# An antibody against YabP: strands, loops and side chains

How does an antibody cover exposed hydrocarbon when polar groups lie on every side? This site on the sporulation protein YabP, from Bacillota, mixes leucines and isoleucines with amides, carboxylates and open backbone. Burying the first kind sheds water favorably, while burying the rest demands replacement hydrogen bonds.

Target sequence: MEEKKKPIEQTMHQLTLTNRGQLAVEGVINLGSYDQEQIILETSSGVLEVKGDNLHILQLNLDQGKVTVDGDVYSLVYTDEDAIKKGKGFFGRLIK

Starting antibody Fv: VH: EVQLVESGGGLVQPGGSLRLSCAASGFTFSDYRMNWVRQAPGKGLEWVSYINAGGGILYYADSVKGRFTISRDNAKNSLYLQMNSLRAEDTAVYYCARFDLNVPVPEPPNLEHYWGQGTLVTVSS VL: DIVMTQSPLSLPVTPGEPASISCRSSQSLRLSDRYSLLDWYLQKPGQSPQLLIYLGSIRASGVPDRFSGSGSGTDFTLKISRVEAEDVGVYYCMQLMGLYTFGQGTRLEIK

In silico complex, binder last:
């Protein structure tokens, strides 16, 4: 199976959670909200809510769409992609 | 050496259309997110639109949503703003802007932001 | 939307005196203990905006050390320790946490 010119990694979203203590996320578009218990990331595949304790962003590279987080990760939840596609307001509608 | 040069501004009647262009040079355009920001005469800065590096993710301010379309041609190092159904309140200088955000926390980063010189759009009867 | 509110909107200053501009966001912009997703720009008359301070507190390249940024979370301050004639213009804060929003601007003038 050989694609022909679609391998633009900029739109691929993936994440790796190691020992529930380090989270690496790719395909990140924006940081929506951040504190030590919750991080909200807009990704190319939806809004990702990271809940945990002692959460700290180790690296934020939105030019390459990469975020690295350290702490105790309890949950990773995706929400409605349609809110992202409706324009600027997904951060205003999804984070409070 | 980084340059952003806007063009396509001018005088247009309400309800009319204009297409703005921004020619980029001095950097690998396809690696960077791009924005349009406007400033009405005597007023403050207002972010207008965003496009990601690949061109697949777009955002608009509520004030222009449904009337303006951002696009890019990475082969031509060019950013565009198609403005339709123009209103008097769209009168502004329009800037093409690159806002870098690569922050290796906790180390202090060395960031650069770039703006073009702007192009004036006047919507008047 | 993250709303950015600046004060004052007009700031006449005597040369050589300090100046202080406040910016408040409707939600936390905190990135770490030291940095927030908040930039300060100066727009001199007839020019494009130029970056002064990024991440709340880091001076951009070529910016004199009389400019400093401080604050955390939702409250931010830009200080000019000794205003010079070249500092005239409009100062904006901008958040980068949820796309981009600017404050209304603070016009600094020499009186």
């Amino acid at each position: 199976m050989e694609e022909k010119k679609k391998p633009i990694e900029q739109t691929m979203h993936q994440l790796t959670l190691t020992n529930r203590g380090q989270l690496a996320v790719e395909g990140v578009i924006n940081l929506g909200s951040y504190d030590q218990e919750q991080i909200i990331l807009e990704t190319s595949s939806g809004v990702l809510e990271v809940k945990g304790d002692n959460l700290h962003i180790l690296q934020l590279n939105l030019d390459q769409g990469k975020v690295t987080v350290d702490g105790d990760v309890y949950s990773l939840v995706y929400t409605d992609e349609d809110a992202i596609k409706k324009g600027k307001g997904f951060f205003g509608r999804l984070i409070k | 050496e980084v340059q952003l040069v806007e063009s396509g501004g001018g005088l247009v009647q309400p309800g009319g259309s204009l297409r703005l262009s921004c020619a980029a040079s001095g950097f690998t355009f396809s690696d960077y997110r791009m924005n349009w920001v406007r400033q009405a005469p005597g007023k403050g800065l207002e972010w207008v639109s965003y496009i990601n590096a690949g061109g697949g993710i777009l955002y608009y301010a509520d004030s222009v949503k449904g009337r303006f379309t951002i696009s890019r041609d990475n082969a031509k190092n060019s950013l565009y703003l198609q403005m339709n159904s123009l209103r008097a309140e769209d009168t502004a200088v329009y800037y093409c802007a690159r806002f870098d955000l690569n922050v290796p926390v906790p180390e202090p980063p060395n960031l650069e932001h770039y703006w073009g010189q702007g192009t004036l759009v006047t919507v008047s009867s | 939307d993250i709303v950015m509110t600046q004060s004052p909107l007009s700031l006449p200053v005597t040369p050589g005196e300090p100046a202080s501009i406040s910016c408040r966001s409707s939600q936390s912009l905190r990135l770490s203990d030291r940095y927030s997703l908040l930039d300060w720009y100066l727009q001199k008359p007839g020019q494009s905006p130029q970056l002064l301070i990024y991440l709340g507190s880091i001076r951009a390249s070529g910016v004199p050390d009389r400019f400093s940024g401080s604050g955390s979370g939702t409250d931010f301050t830009l200080k000019i320790s000794r205003v010079e004639a070249e500092d005239v213009g409009v100062y904006y804060c901008m958040q980068l946490m949820g796309l981009y929003t600017f404050g209304q601007g603070t016009r600094l003038e020499i009186k």

All structures and binding effects here are computed, and however believable, none has been measured. H: and L: mark the antibody's heavy and light chains, numbered sequentially along each, and unprefixed residues are the target's. Each design is made from, and compared with, the best so far, called the working design.

## The light-chain loops and the target's strands

We begin with L:L31->M and L:L99->P. In CDR-L1, L:L31 packs against I57 and L60, while L:L99 in CDR-L3 only grazes N30 and K88. How does this pair stack up against the starting design?

Result: Behind it in predicted binding. No reliable pose emerges. Methionine is more flexible than leucine and proline restricts the backbone, so either could be responsible.

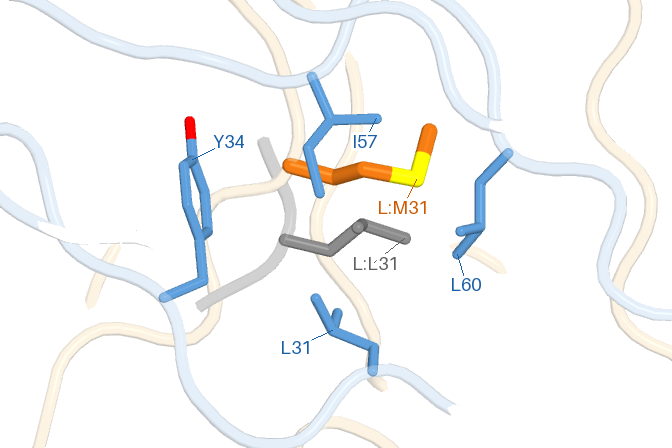
L:L31->M near target L31, Y34, I57 and L60, with the old side chain gray, the new one orange and the target's residues blue. Throughout, dashed lines are the polar contacts of just the one model drawn; only those that persist from model to model count as bonds in the text.

Next come H:V105->Y and L:L31->Y. In CDR-H3, H:V105 rests on I57 and L58 and pairs its backbone with L58, while L:L31 covers I57 and L60. Does binding survive two tyrosines intact?

Result: No, it is predicted to weaken. The complex cannot be modelled confidently. Two large rings may crowd the area around I57, though neither is tested alone.

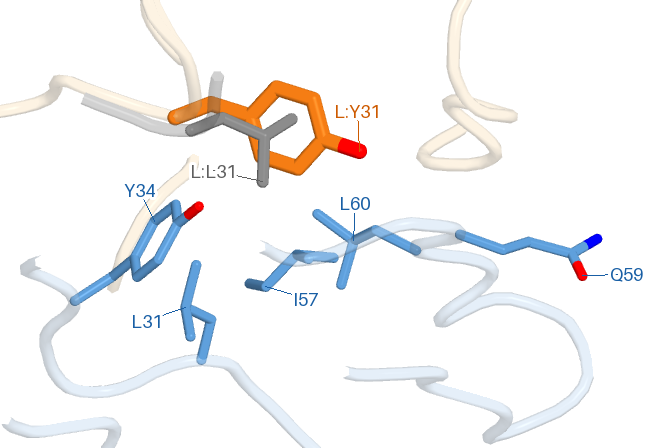
L:L31->Y beside target L31, Y34, I57, Q59 and L60.

L:G98, in CDR-L3, just brushes the target's L31. Does L:G98->S bring about stronger binding?

Result: No, predicted binding about matches the working design, which we keep. The pose shifts, and serine lightly touches N30, L31, G32 and E42. There seems to be room for it, but little to grip.

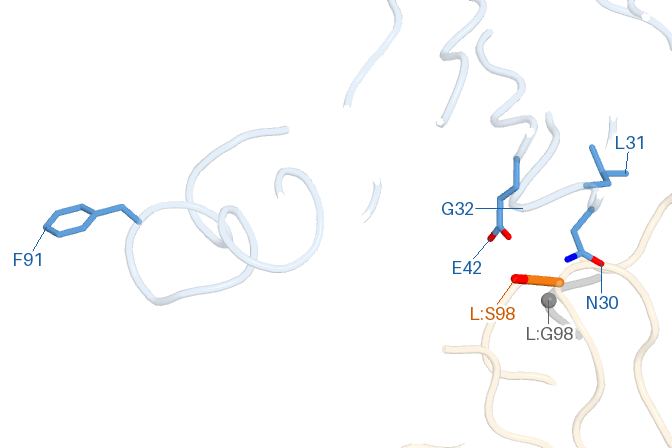
L:G98->S with target N30, L31, G32, E42 and F91.

L:L37, in CDR-L1, lies against L60. How does L:L37->T compare with the working design?

Result: It falls behind in computed binding, with no dependable pose. Threonine is shorter and carries a hydroxyl, so it probably covers L60 poorly.

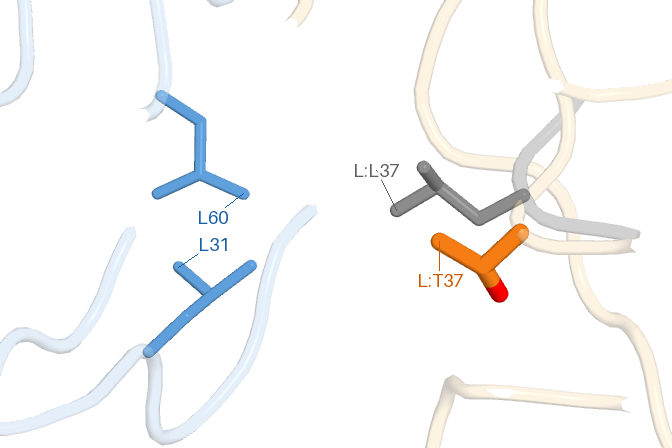
L:L37->T next to target L31 and L60.

## The heavy chain from I57 to L62

H:V105->A trims the side chain that meets I57 and L58. Does binding come through unharmed?

Result: No, the prediction is weaker binding, and the pose is uncertain. Alanine could still make the backbone hydrogen bond to L58, so the likely loss is valine's packing and its preference for an extended backbone.

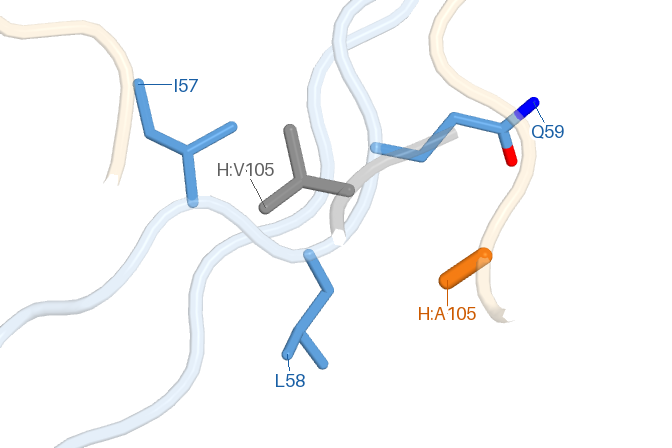
H:V105->A, laid onto the earlier design's pose, with target I57, L58 and Q59.

In CDR-H1, H:R33 leans on L62. Does H:R33->L produce tighter binding?

Result: No, modelled binding weakens, and no trustworthy pose is found. Leucine against leucine sounds sensible, but arginine's reach and charge may matter near acidic D63 and the binder's own H:D100.

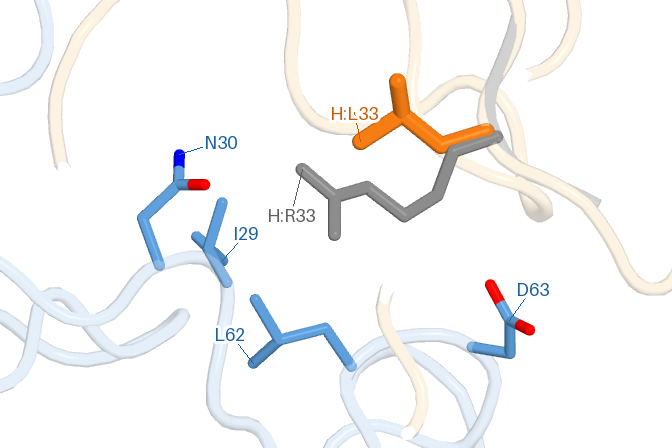
H:R33->L, laid onto the earlier design's pose, with target I29, N30, L62 and D63.

## The patch around the target's L31

Now take L:L31->I with L:M97->L. The first position touches I57 and L60, and the second, in CDR-L3, touches the target's L31. Where does this pair stand against the working design?

Result: Far ahead in predicted binding, and it becomes the working design. In a shifted pose, L:I31 packs on L31 and L60, and L:L97 on L31 and G32. Elsewhere, the backbones of H:D31 and H:V103 gain hydrogen bonds to Q64 and Q59, and H:P104 settles against Q59. Reshaping two nonpolar side chains plausibly seats both chains better, but we cannot divide the credit.

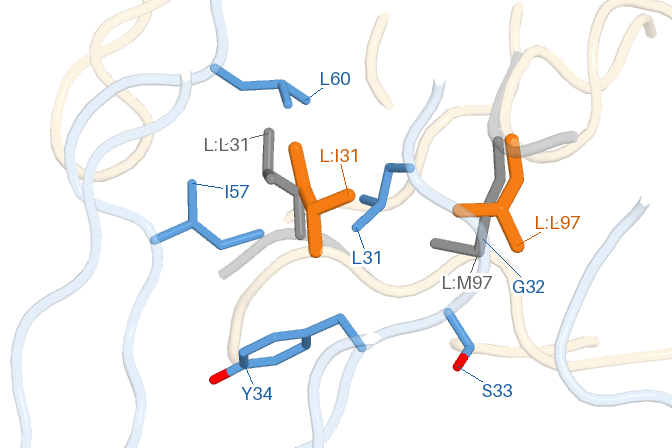
L:M97->L and L:L31->I among target L31, G32, S33, Y34, I57 and L60.

## CDR-H3, CDR-H2 and their neighbors

H:P104->R replaces the proline against Q59, and L:L37->P the leucine against L60. Does binding withstand both?

Result: No, it is predicted to drop sharply, leaving no confident model. Losing L:L37 would fit the threonine result, but the arginine may contribute too.

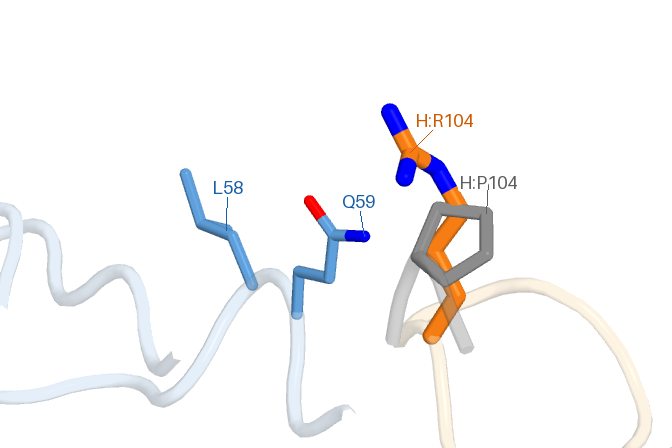
H:P104->R beside target L58 and Q59.

H:I57, in CDR-H2, now contacts T11 and I29. Does H:I57->F strengthen binding?

Result: No, computed binding is about the same, so isoleucine stays. Phenylalanine keeps both contacts and adds S44. As the pose shifts, H:R33 gains hydrogen bonds to N30 and D63, and H:Y50 to N30. However, H:R33 leaves L62, and H:L101 loses its L60 packing and backbone pairing with D63. Gains and losses appear to cancel.

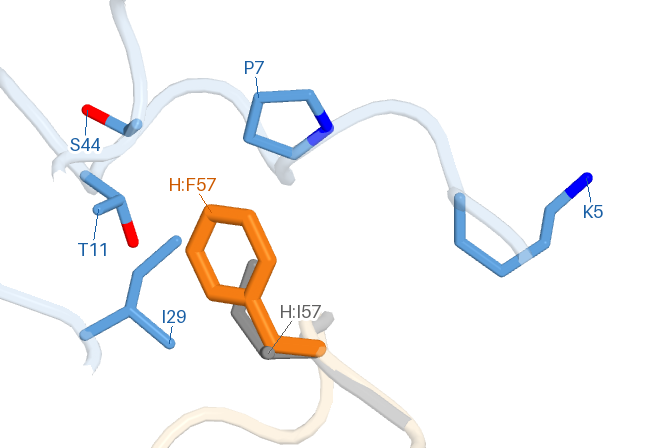
H:I57->F, with the old binder laid onto the new pose, near target K5, P7, T11, I29 and S44.

Also in CDR-H2, H:Y59 packs on I29 and hydrogen-bonds to E42. How does H:Y59->W measure up?

Result: Far behind the working design in predicted binding, with no settled pose. Tryptophan is broader and lacks the hydroxyl, so crowding or a lost hydrogen bond could explain it.

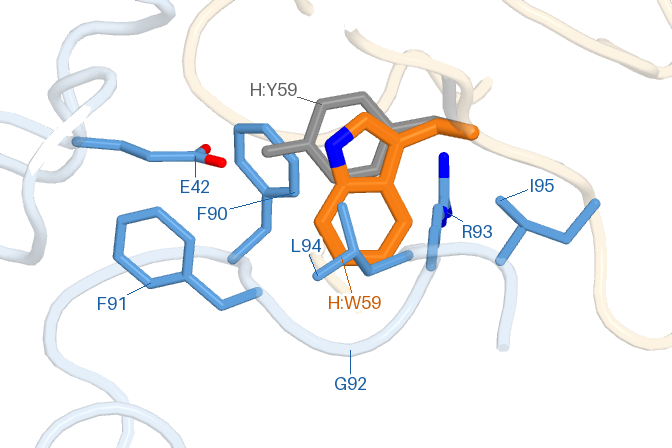
H:Y59->W, laid onto the earlier design's pose, with target E42 and the stretch from F90 to I95.

In CDR-H3, H:L101 covers L60 and L62 while its backbone bonds to L62 and D63. Does binding survive H:L101->E?

Result: No, it weakens greatly in the prediction, and no credible pose remains. Glutamate would put a charge against two leucines and near D63, probably incurring both dehydration and repulsion.

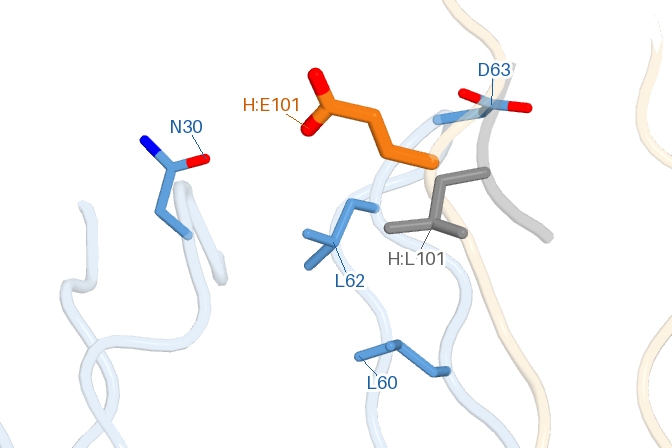
H:L101->E, laid onto the earlier design's pose, with target N30, L60, L62 and D63.

H:P104->D changes the proline that rests on Q59, this time alone. Does it bring about stronger binding?

Result: Yes, stronger binding is predicted, and the working design takes on the aspartate. It only skims L58 and Q59, while H:V105 gains packing on L58 and H:L101 loses it on L60. These contacts do not clearly explain the gain. Perhaps removing proline lets the loop relax along the target's strand.

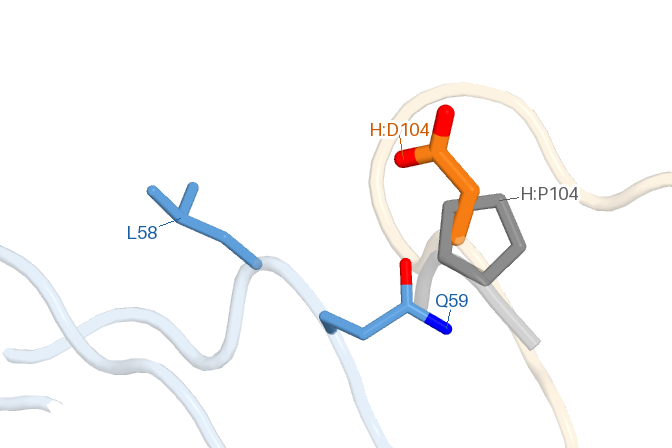
H:P104->D beside target L58 and Q59.

Consider H:L101->Y with H:P106->F. The leucine packs on L62 and makes backbone bonds to L62 and D63, and the proline sits against L58. How do two aromatics fare against the working design?

Result: They trail far behind in modelled binding, without a reliable pose. Either ring might push CDR-H3 out of its backbone pairing.

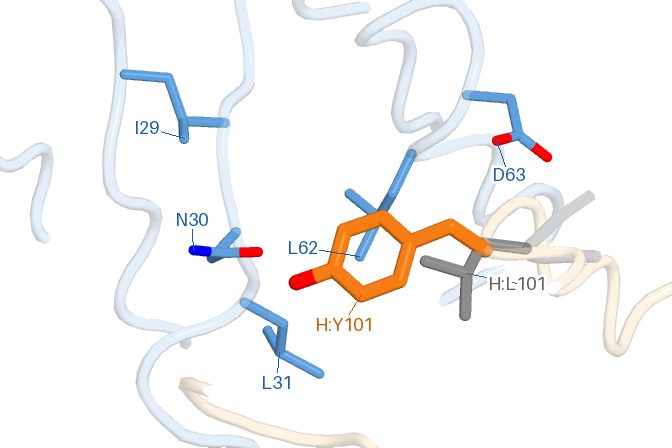
H:L101->Y, laid onto the earlier design's pose, with target I29, N30, L31, L62 and D63.

## CDR-L1 against L31 and L60

H:L58->P alters a CDR-H2 residue with no steady target contact, and L:I31->F replaces the isoleucine on L31 and L60. Is binding preserved?

Result: No, computed binding is much weaker. Phenylalanine packs on I57 and L60, giving up L31, and the new proline has no steady contact either. H:D104 gains a hydrogen bond to Q59, but H:P106 loses L58. The ring may fit poorly, or proline may distort CDR-H2.

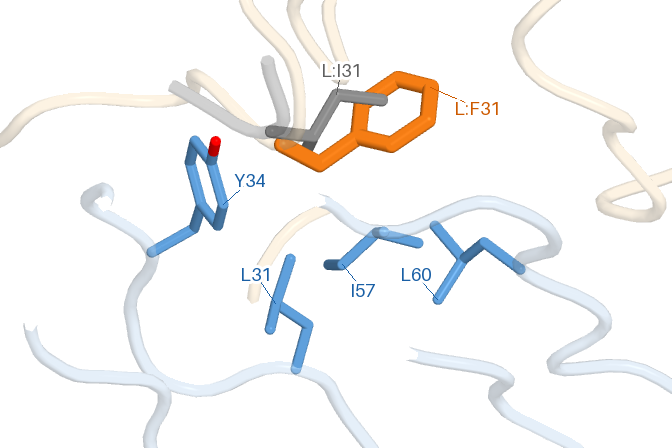
L:I31->F among target L31, Y34, I57 and L60.

L:I31->R replaces the same contact with L31 and L60, and L:L99->T changes a residue with no persistent partner. Does this pair improve binding?

Result: No, predicted binding falls steeply, and the pose is unresolved. A charge between two leucines is the likelier cause, though the threonine is not tested separately.

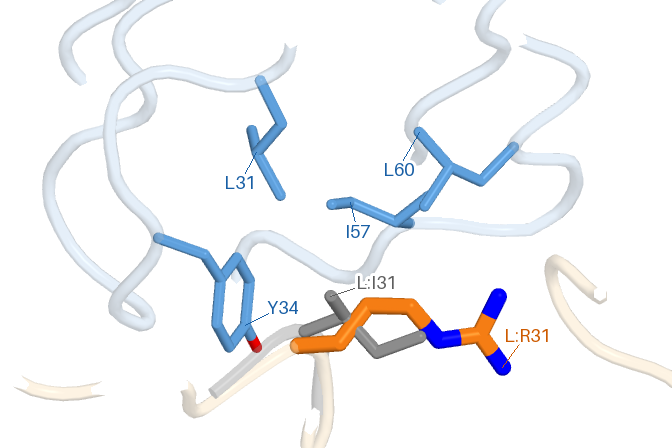
L:I31->R, laid onto the earlier design's pose, with target L31, Y34, I57 and L60.

## The whole interface

The best design overall carries L:L31->I, L:M97->L and H:P104->D. It has a confidently modelled interface and is predicted to bind far better than the start.

Its sequence: VH: EVQLVESGGGLVQPGGSLRLSCAASGFTFSDYRMNWVRQAPGKGLEWVSYINAGGGILYYADSVKGRFTISRDNAKNSLYLQMNSLRAEDTAVYYCARFDLNVDVPEPPNLEHYWGQGTLVTVSS VL: DIVMTQSPLSLPVTPGEPASISCRSSQSLRISDRYSLLDWYLQKPGQSPQLLIYLGSIRASGVPDRFSGSGSGTDFTLKISRVEAEDVGVYYCMQLLGLYTFGQGTRLEIK

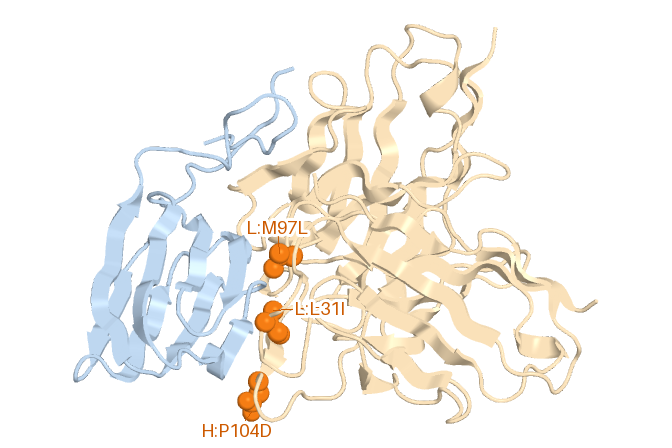
The whole final complex, with the target pale blue, the binder pale orange and the side chains that differ from the start as orange spheres.

So what does this target want? The predictions favor a CDR-H3 that pairs its backbone with L58, L60 and L62, through H:V105, H:V103 and H:L101. They favor branched nonpolar side chains at H:101 and H:105, and aspartate over proline at H:104. On the light chain, they favor L:I31 and L:L97 together over the target's L31, with L:L37 covering L60.

Around that core, the models prefer to keep H:R33, which ends up hydrogen-bonded to I29, N30 and D63, and H:Y59 on I29, although its E42 bond is absent from the final model. H:57 tolerates phenylalanine and L:98 serine, without clear benefit.

The predictions disfavor shrinking H:V105 or L:L37, enlarging H:Y59 and putting a negative charge at H:101. More tentatively, since these changes come only in pairs, they argue against a charge at L:31 and aromatic rings at L:31 or along CDR-H3.